# Reading a minibinder's interface with pyridoxamine 5'-phosphate oxidase

A histidine on a helix of pyridoxamine 5'-phosphate oxidase from Bacillota is the landmark of this binding site. Several side chains of a 69-residue minibinder gather around it, while the binder's tail reaches nearby strands. Every structure and outcome here is a computed prediction, and no binding was measured.

Target sequence: MNTFESADALLTQQLGSDVIIALATRTEDGVNVRTVDGYYKNGSIYVVTYEASHKMQEIKADRHVAVCKDLMCAQGIGINLGSPRLAHNKALREELKEVFSAFYDRHVNEDDPLTCILEIQLTNAVAFSKDTKYRIDFINKTATAAPFVNDIVE

Starting binder: QYFDLFDSDDPFLRRVMRRYRDEAERFARENGLGGRLTLQQLARFTDQVLAPIDPDLARDMRQYLKMFS

Co-folded model of the target and the binder:
């Protein structure tokens, strides 16, 4: 397994389920941030959300985003995939219903045309295992690994 | 973003109002609000009105509201 595959496996282990992450979006004069339920798969993080939300309006104006969870941080671009009911989202919808089963059936109104799936396509990330720091380039599908030295505070 | 609290097509909000309509109407009157609430006003209803009487539903409402932030 090459280093990029190892990094992807780590991100899948840490974020490949319903995980609360911070999502930062750009505004004209600054940055907004909030938490979202995210699901990492194959270099993207998926979120079920609402087109009229602040996050989606901000992403519409500027697609560049950042995310973090614990020590993991990443940059990417936000893509509005549209309603879960769209034909091209059929397989993804079924997967997200399972992954987000804690809230999906209860909170997600698929009959609302503004309900949407956000795909955050990651461009780069830093992630940490117990003893390894990974620096990940999703564009080139490369990664570097180095021993992780837990010398954070002085 | 506005929430039509008393005439919503959203199944979750209708369930909340089926149980707590009187409390929501009192909150709206006491705060000079109509039937359409902003995200912030609905969060305030959740924290000030629902949480003291139904903390599990208040937690559930906070999770629901995250989708719209």
């Amino acid at each position: 397994m090459n280093t990029f595959e190892s990094a992807d496996a780590l991100l899948t282990q840490q974020l490949g389920s319903d995980v609360i992450i911070a999502l930062a979006t750009r505004t004209e004069d600054g940055v907004n941030v909030r938490t979202v339920d995210g699901y990492y798969k194959n270099g993207s993080i998926y979120v079920v959300t609402y087109e009229a939300s602040h996050k989606m309006q901000e992403i519409k104006a500027d697609r560049h985003v950042a995310v973090c969870k614990d020590l993991m941080c990443a940059q990417g671009i936000g893509i509005n995939l549209g309603s879960p009911r769209l034909a091209h989202n059929k397989a993804l919808r079924e997967e997200l219903k399972e992954v987000f089963s804690a809230f999906y059936d209860r909170h997600v109104n698929e009959d609302d045309p503004l309900t949407c799936i956000l795909e955050i396509q990651l461009t780069n990330a830093v992630a940490f295992s117990k003893d390894t720091k990974y620096r990940i380039d999703f564009i080139n599908k490369t990664a570097t690994a180095a021993p992780f030295v837990n010398d954070i505070v002085e | 973003q506005y929430f039509d609290l008393f005439d919503s097509d959203d199944p979750f909000l209708r369930r909340v109002m089926r149980r707590y309509r009187d409390e929501a109407e009192r909150f709206a009157r006491e705060n000079g609000l109509g039937g359409r609430l902003t995200l912030q006003q609905l969060a305030r209803f959740t924290d000030q009105v629902l949480a003291p009487i139904d903390p599990d539903l208040a937690r559930d409402m906070r999770q629901y509201l995250k989708m719209f932030s």

Each variant adds one mutation to the running best, which is initially the starting binder. Mutations always refer to the binder.

## The binder's first and fourth helices

What does M67I do? Met67, in helix 4, rests against the target's His107 and Val108, and its backbone hydrogen-bonds to Thr49 and Lys55.

Result: Predicted affinity is essentially unchanged, and Met67 stays. Isoleucine keeps the backbone bonds and the His107 contact while trading Val108 for Thr49, and the binder's Lys66 now touches target Thr35. These changes may roughly cancel.

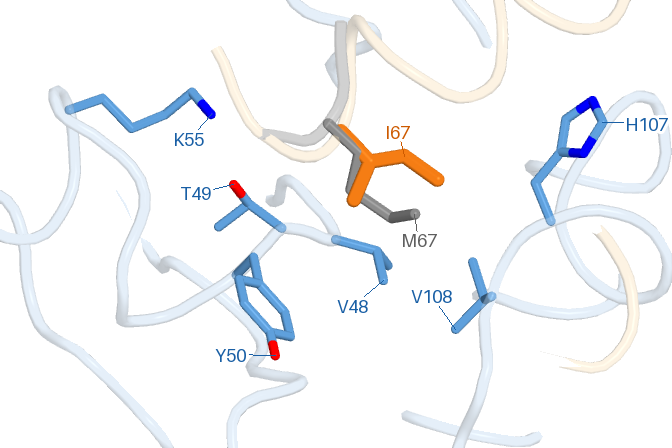
M67I near target Thr49, Lys55, His107 and Val108, with the old side chain gray, the new one orange and target residues blue. Throughout, dashed lines are the polar contacts of just the one model drawn; the description keeps to bonds found in a majority of the models.

In helix 1, Pro11 lies against the target's Asn109. How does P11L fare?

Result: The predicted loss is large, and proline is kept. The variant cannot be placed reliably on the target. Proline's compact, rigid ring may shape this part of the helix in a way leucine cannot.

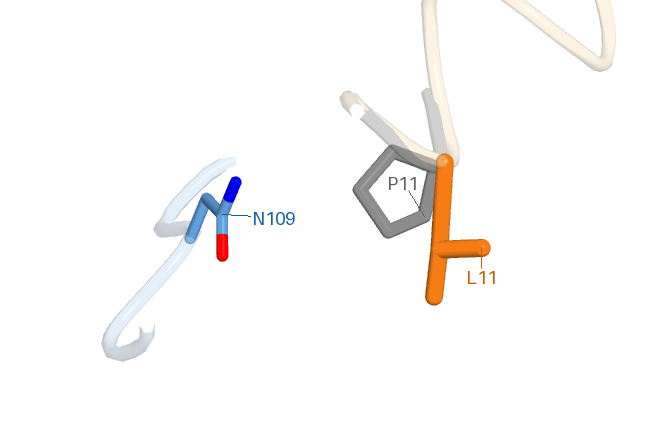
P11L beside target Asn109.

Lys66, in helix 4, forms a salt bridge with the target's Asp37. What follows from K66L?

Result: Predicted affinity rises, and this variant becomes the running best. The salt bridge is gone, but leucine packs against target Thr35 and its backbone hydrogen-bonds to Lys55. An exposed salt bridge competes with water, so covering Thr35 may be worth more.

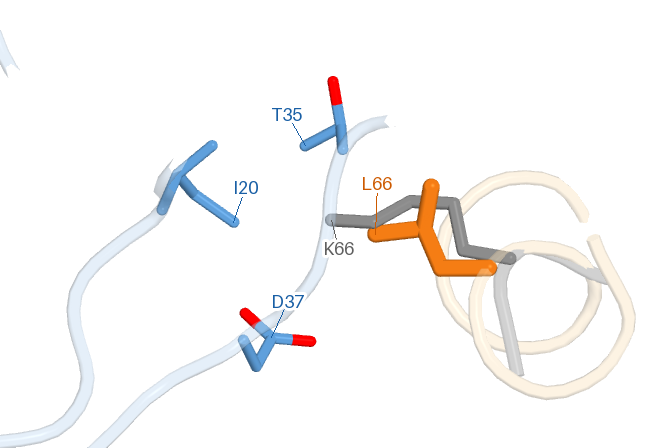
K66L with target Ile20, Thr35 and Asp37.

## Around the target's His107

The binder's Tyr64, also in helix 4, leans on His107. What is the effect of Y64N?

Result: Predicted affinity falls sharply, so tyrosine remains. No dependable binding arrangement emerges. Asparagine probably offers too little surface to replace an aromatic ring.

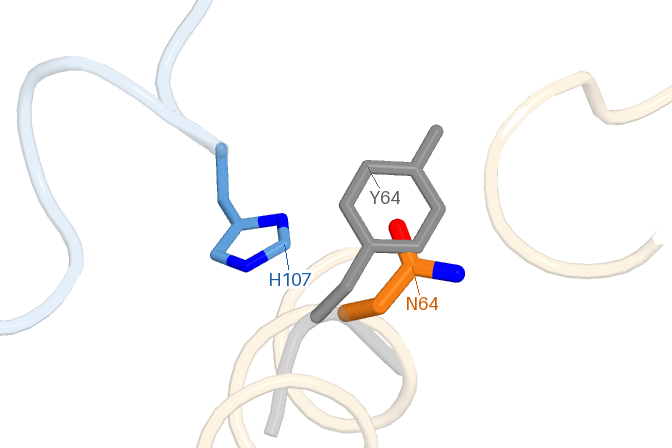
Y64N next to target His107.

What about Y64H, which puts a smaller ring where tyrosine meets the target's His107?

Result: This is a predicted loss, and it is set aside. The new histidine both touches and hydrogen-bonds to His107. The binder's Met67 also reaches target Thr49, and its Phe68 gains a backbone bond with target His54. The added contacts do not explain the loss, though tyrosine's broader ring may simply fit better.

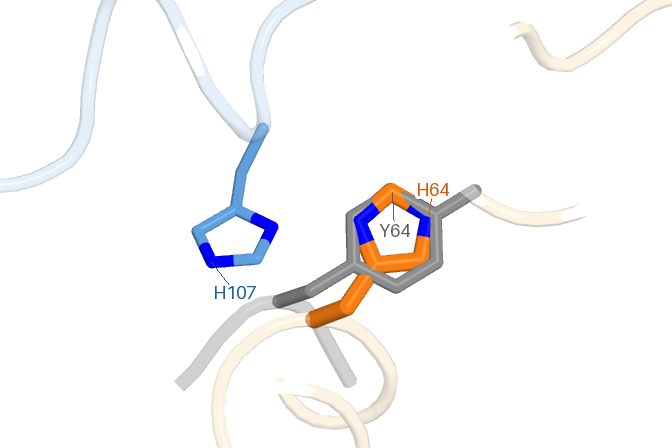
Y64H alongside target His107.

Asp60, in helix 4, touches the target's Arg106 and His107, forming a salt bridge with the first and hydrogen bonds with the second. What happens with D60E?

Result: Predicted affinity is far lower, with no trustworthy placement, and aspartate stays. Glutamate keeps the charge but is one carbon longer, which suggests that the acid's exact position matters.

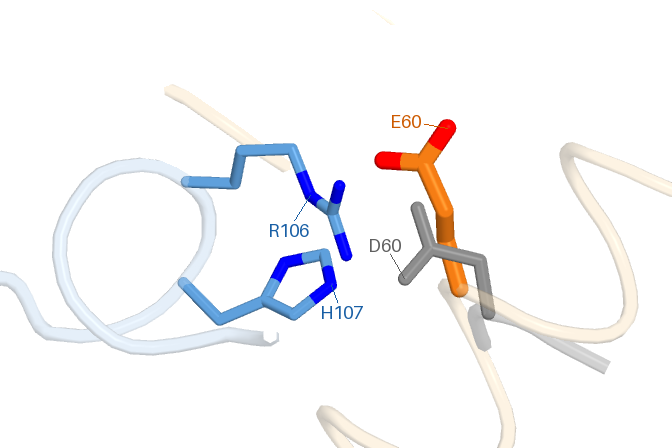
D60E with target Arg106 and His107.

## The N-terminus and the middle of helix 4

Gln1, at the binder's N-terminus, sits against Tyr50 on a target strand. How does Q1R compare?

Result: Predicted affinity falls, and the mutation is dropped. Arginine keeps the contact and adds a hydrogen bond to Tyr50. The contacts show no clear cause, but drawing a charge partly out of water may cost more than that bond returns.

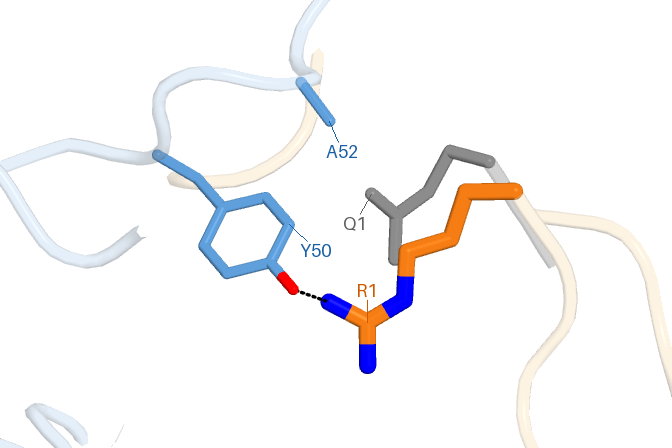
Q1R near target Tyr50 and Ala52.

Gln63, in helix 4, contacts the target's Phe103 and His107. What does Q63V bring?

Result: The outcome is a predicted loss, so the running best stands. Valine touches the same residues, but the binder's Asp60 loses its packing against Arg106 and a hydrogen bond to His107. A short, branched side chain may unsettle this neighboring network.

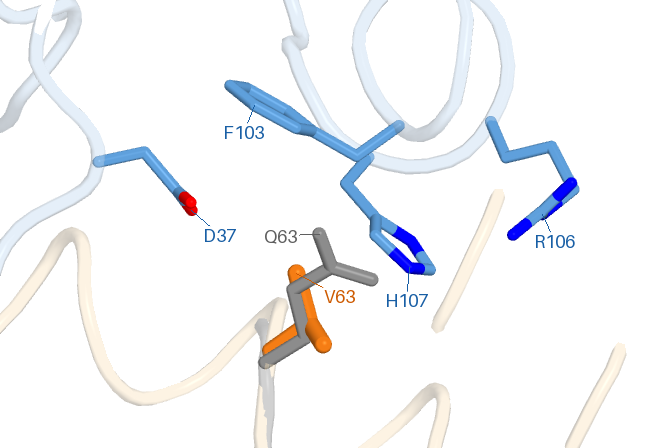
Q63V among target Asp37, Phe103, Arg106 and His107.

Suppose that glutamine, still against target Phe103 and His107, is replaced through Q63H. What then?

Result: A large predicted gain makes this the running best. Histidine keeps both contacts and also touches and hydrogen-bonds to the target's Asp37, which lost its salt bridge with K66L. A flat, polar ring seems well matched to a spot with both aromatic and acidic neighbors.

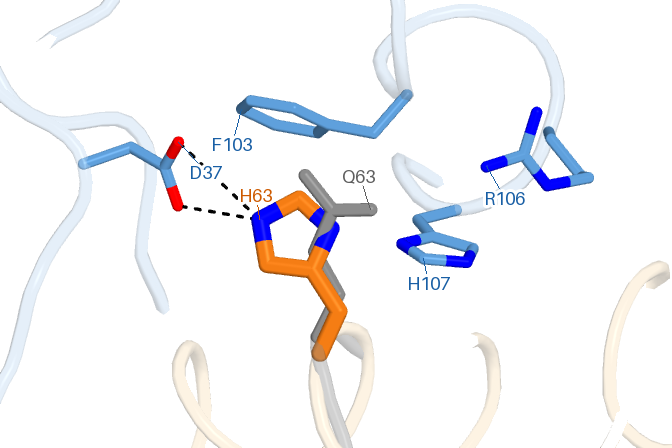
Q63H among target Asp37, Phe103, Arg106 and His107.

Back at the N-terminus, Gln1 touches the target's Tyr50. How does Q1M turn out?

Result: Predicted affinity is higher, and the mutation joins the running best. Methionine spans Tyr50 and Ala52, and the binder's Phe68 gains a backbone-to-backbone hydrogen bond with target His54. This patch appears to prefer a nonpolar partner to glutamine or arginine.

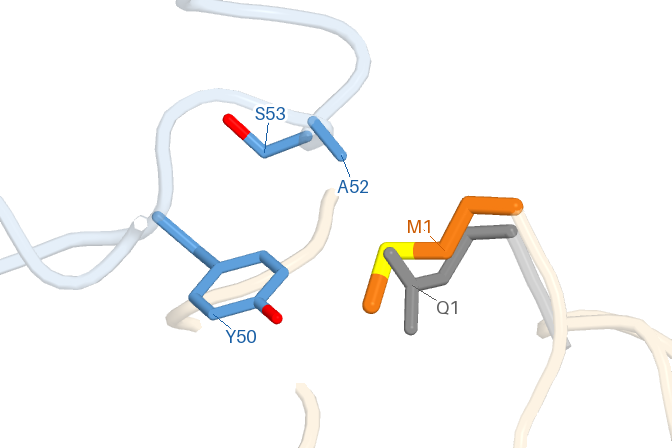
Q1M with target Tyr50, Ala52 and Ser53.

Met1 now covers the target's Tyr50 and Ala52. What does M1F do?

Result: Predicted affinity holds about level, and methionine is retained. Phenylalanine covers the same patch. The binder's Met67 gains contact with target Thr49 and a backbone bond with Tyr50, while Phe68 loses its bond with His54. Either nonpolar side chain seems adequate at position 1.

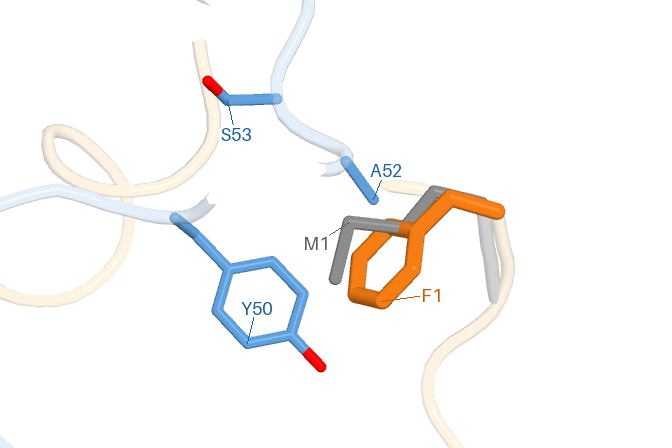
M1F with target Tyr50, Ala52 and Ser53.

## Side chains facing the target's helix

Phe12, in helix 1, rests on the target's Arg106 and His107. What comes of F12L?

Result: Predicted affinity falls steeply, and phenylalanine is kept. The binder's position on the target becomes uncertain. Leucine is also hydrophobic, so the likely missing feature is a broad aromatic face to set against arginine and histidine.

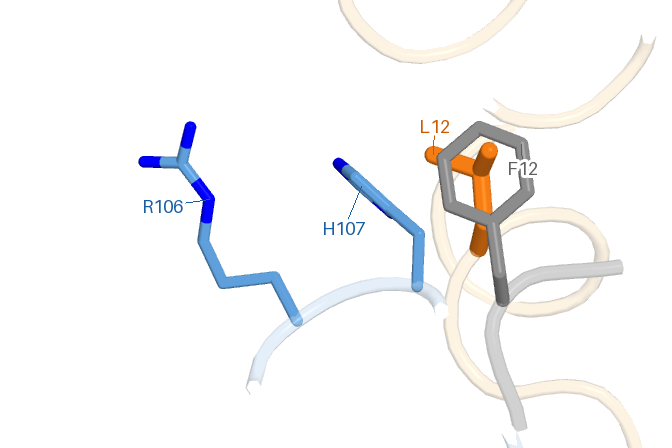
F12L beside target Arg106 and His107.

Tyr64 still leans on the target's His107. How does Y64K, with its positive charge, fare?

Result: It gives a large predicted loss and is not adopted. No reliable complex is found. Lysine's flexible chain is probably a poor substitute for a flat ring.

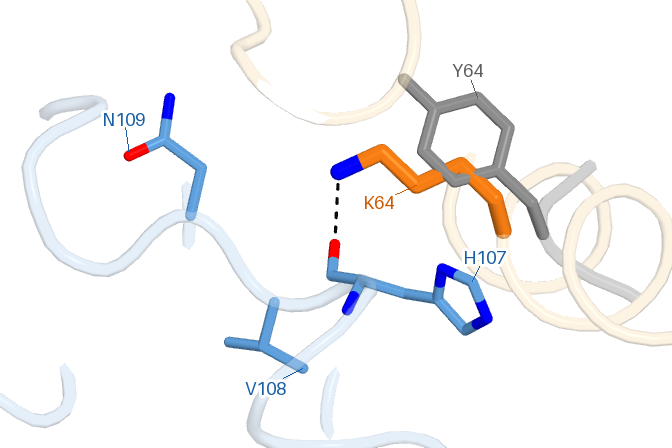
Y64K near target His107, Val108 and Asn109.

And Y64E, which puts a negative charge in place of the tyrosine against target His107?

Result: Predicted affinity is again much lower, the placement is uncertain, and Tyr64 stays. Since both charges and neutral asparagine fare similarly, the shared cause is probably the missing ring. That would also fit the milder loss with histidine.

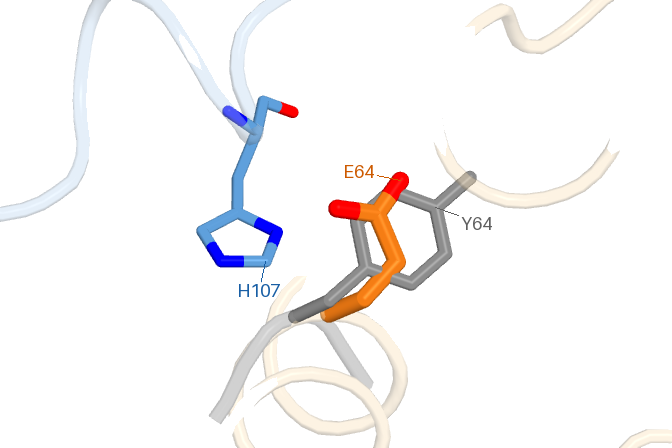
Y64E next to target His107.

In the running best, Met67 touches the target's His107 and keeps its backbone bonds to Thr49 and Lys55. What does M67I do in this setting?

Result: This time the predicted loss is large, and methionine remains. Isoleucine keeps those interactions and touches Thr49, and the binder's Ser69 gains hydrogen bonds to target Thr35 and Lys55. However, binder Pro11 leaves Asn109, Phe12 leaves Arg106, and His63 loses its hydrogen bond to Asp37. The branched side chain may shift the binder in a way the starting design tolerated but this one, with His63 bonded to Asp37, does not.

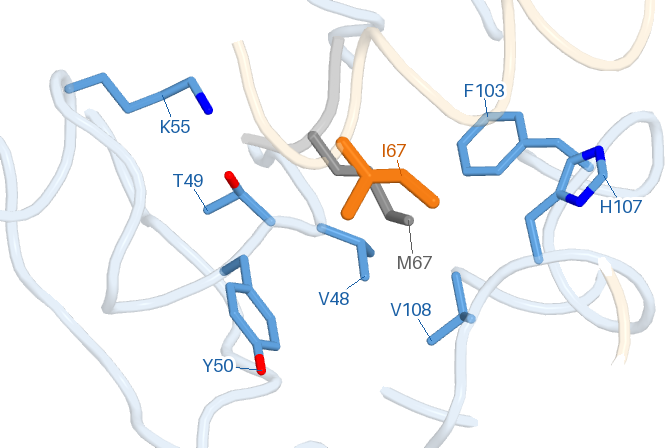
M67I with target Thr49, Lys55, Phe103 and His107.

What follows from F12R, which replaces the ring lying on the target's Arg106 and His107?

Result: Predicted affinity falls a long way, and Phe12 stays. The variant yields no credible bound position. As with leucine, the aromatic ring is lost, and a positive charge beside Arg106 may add repulsion.

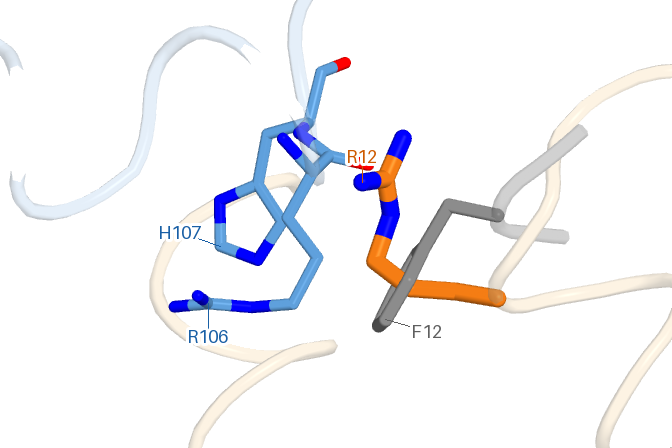
F12R laid onto the earlier design's pose, with target Arg106 and His107.

## The assembled interface

The best design overall carries K66L, Q63H and Q1M. Its predicted affinity is far higher than that of the starting binder, and its interface is modelled with confidence.

Final binder: MYFDLFDSDDPFLRRVMRRYRDEAERFARENGLGGRLTLQQLARFTDQVLAPIDPDLARDMRHYLLMFS

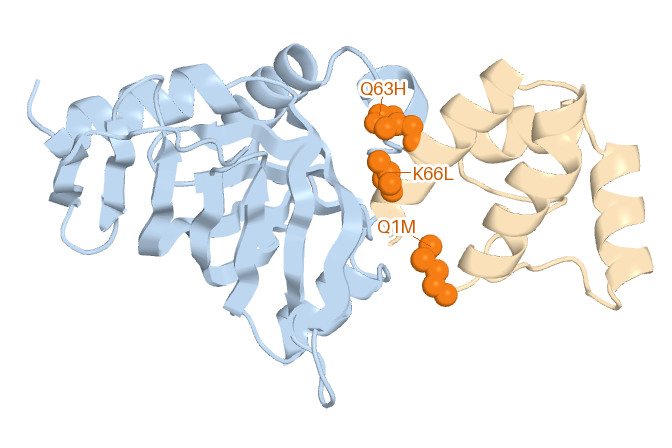
The whole final complex, with the target pale blue, the binder pale orange and the side chains that differ from the start as orange spheres.

The predictions favor a binder that surrounds the target's His107 with aromatic rings at positions 12 and 64, a short acid at 60 that also pairs with Arg106, and a histidine at 63 that reaches Asp37. They also favor proline at 11 against target Asn109, leucine at 66 against Thr35, and methionine or phenylalanine at 1 over Tyr50 and Ala52. Methionine is the safer choice at 67, where the binder's tail begins a run of backbone hydrogen bonds to target Thr49, His54 and Lys55.

The predictions argue against removing the rings at 12 or 64, lengthening the acid at 60, swapping the proline for leucine, or placing arginine at 1. Side chains that branch close to the backbone also look risky at 63 and, in the final design, at 67.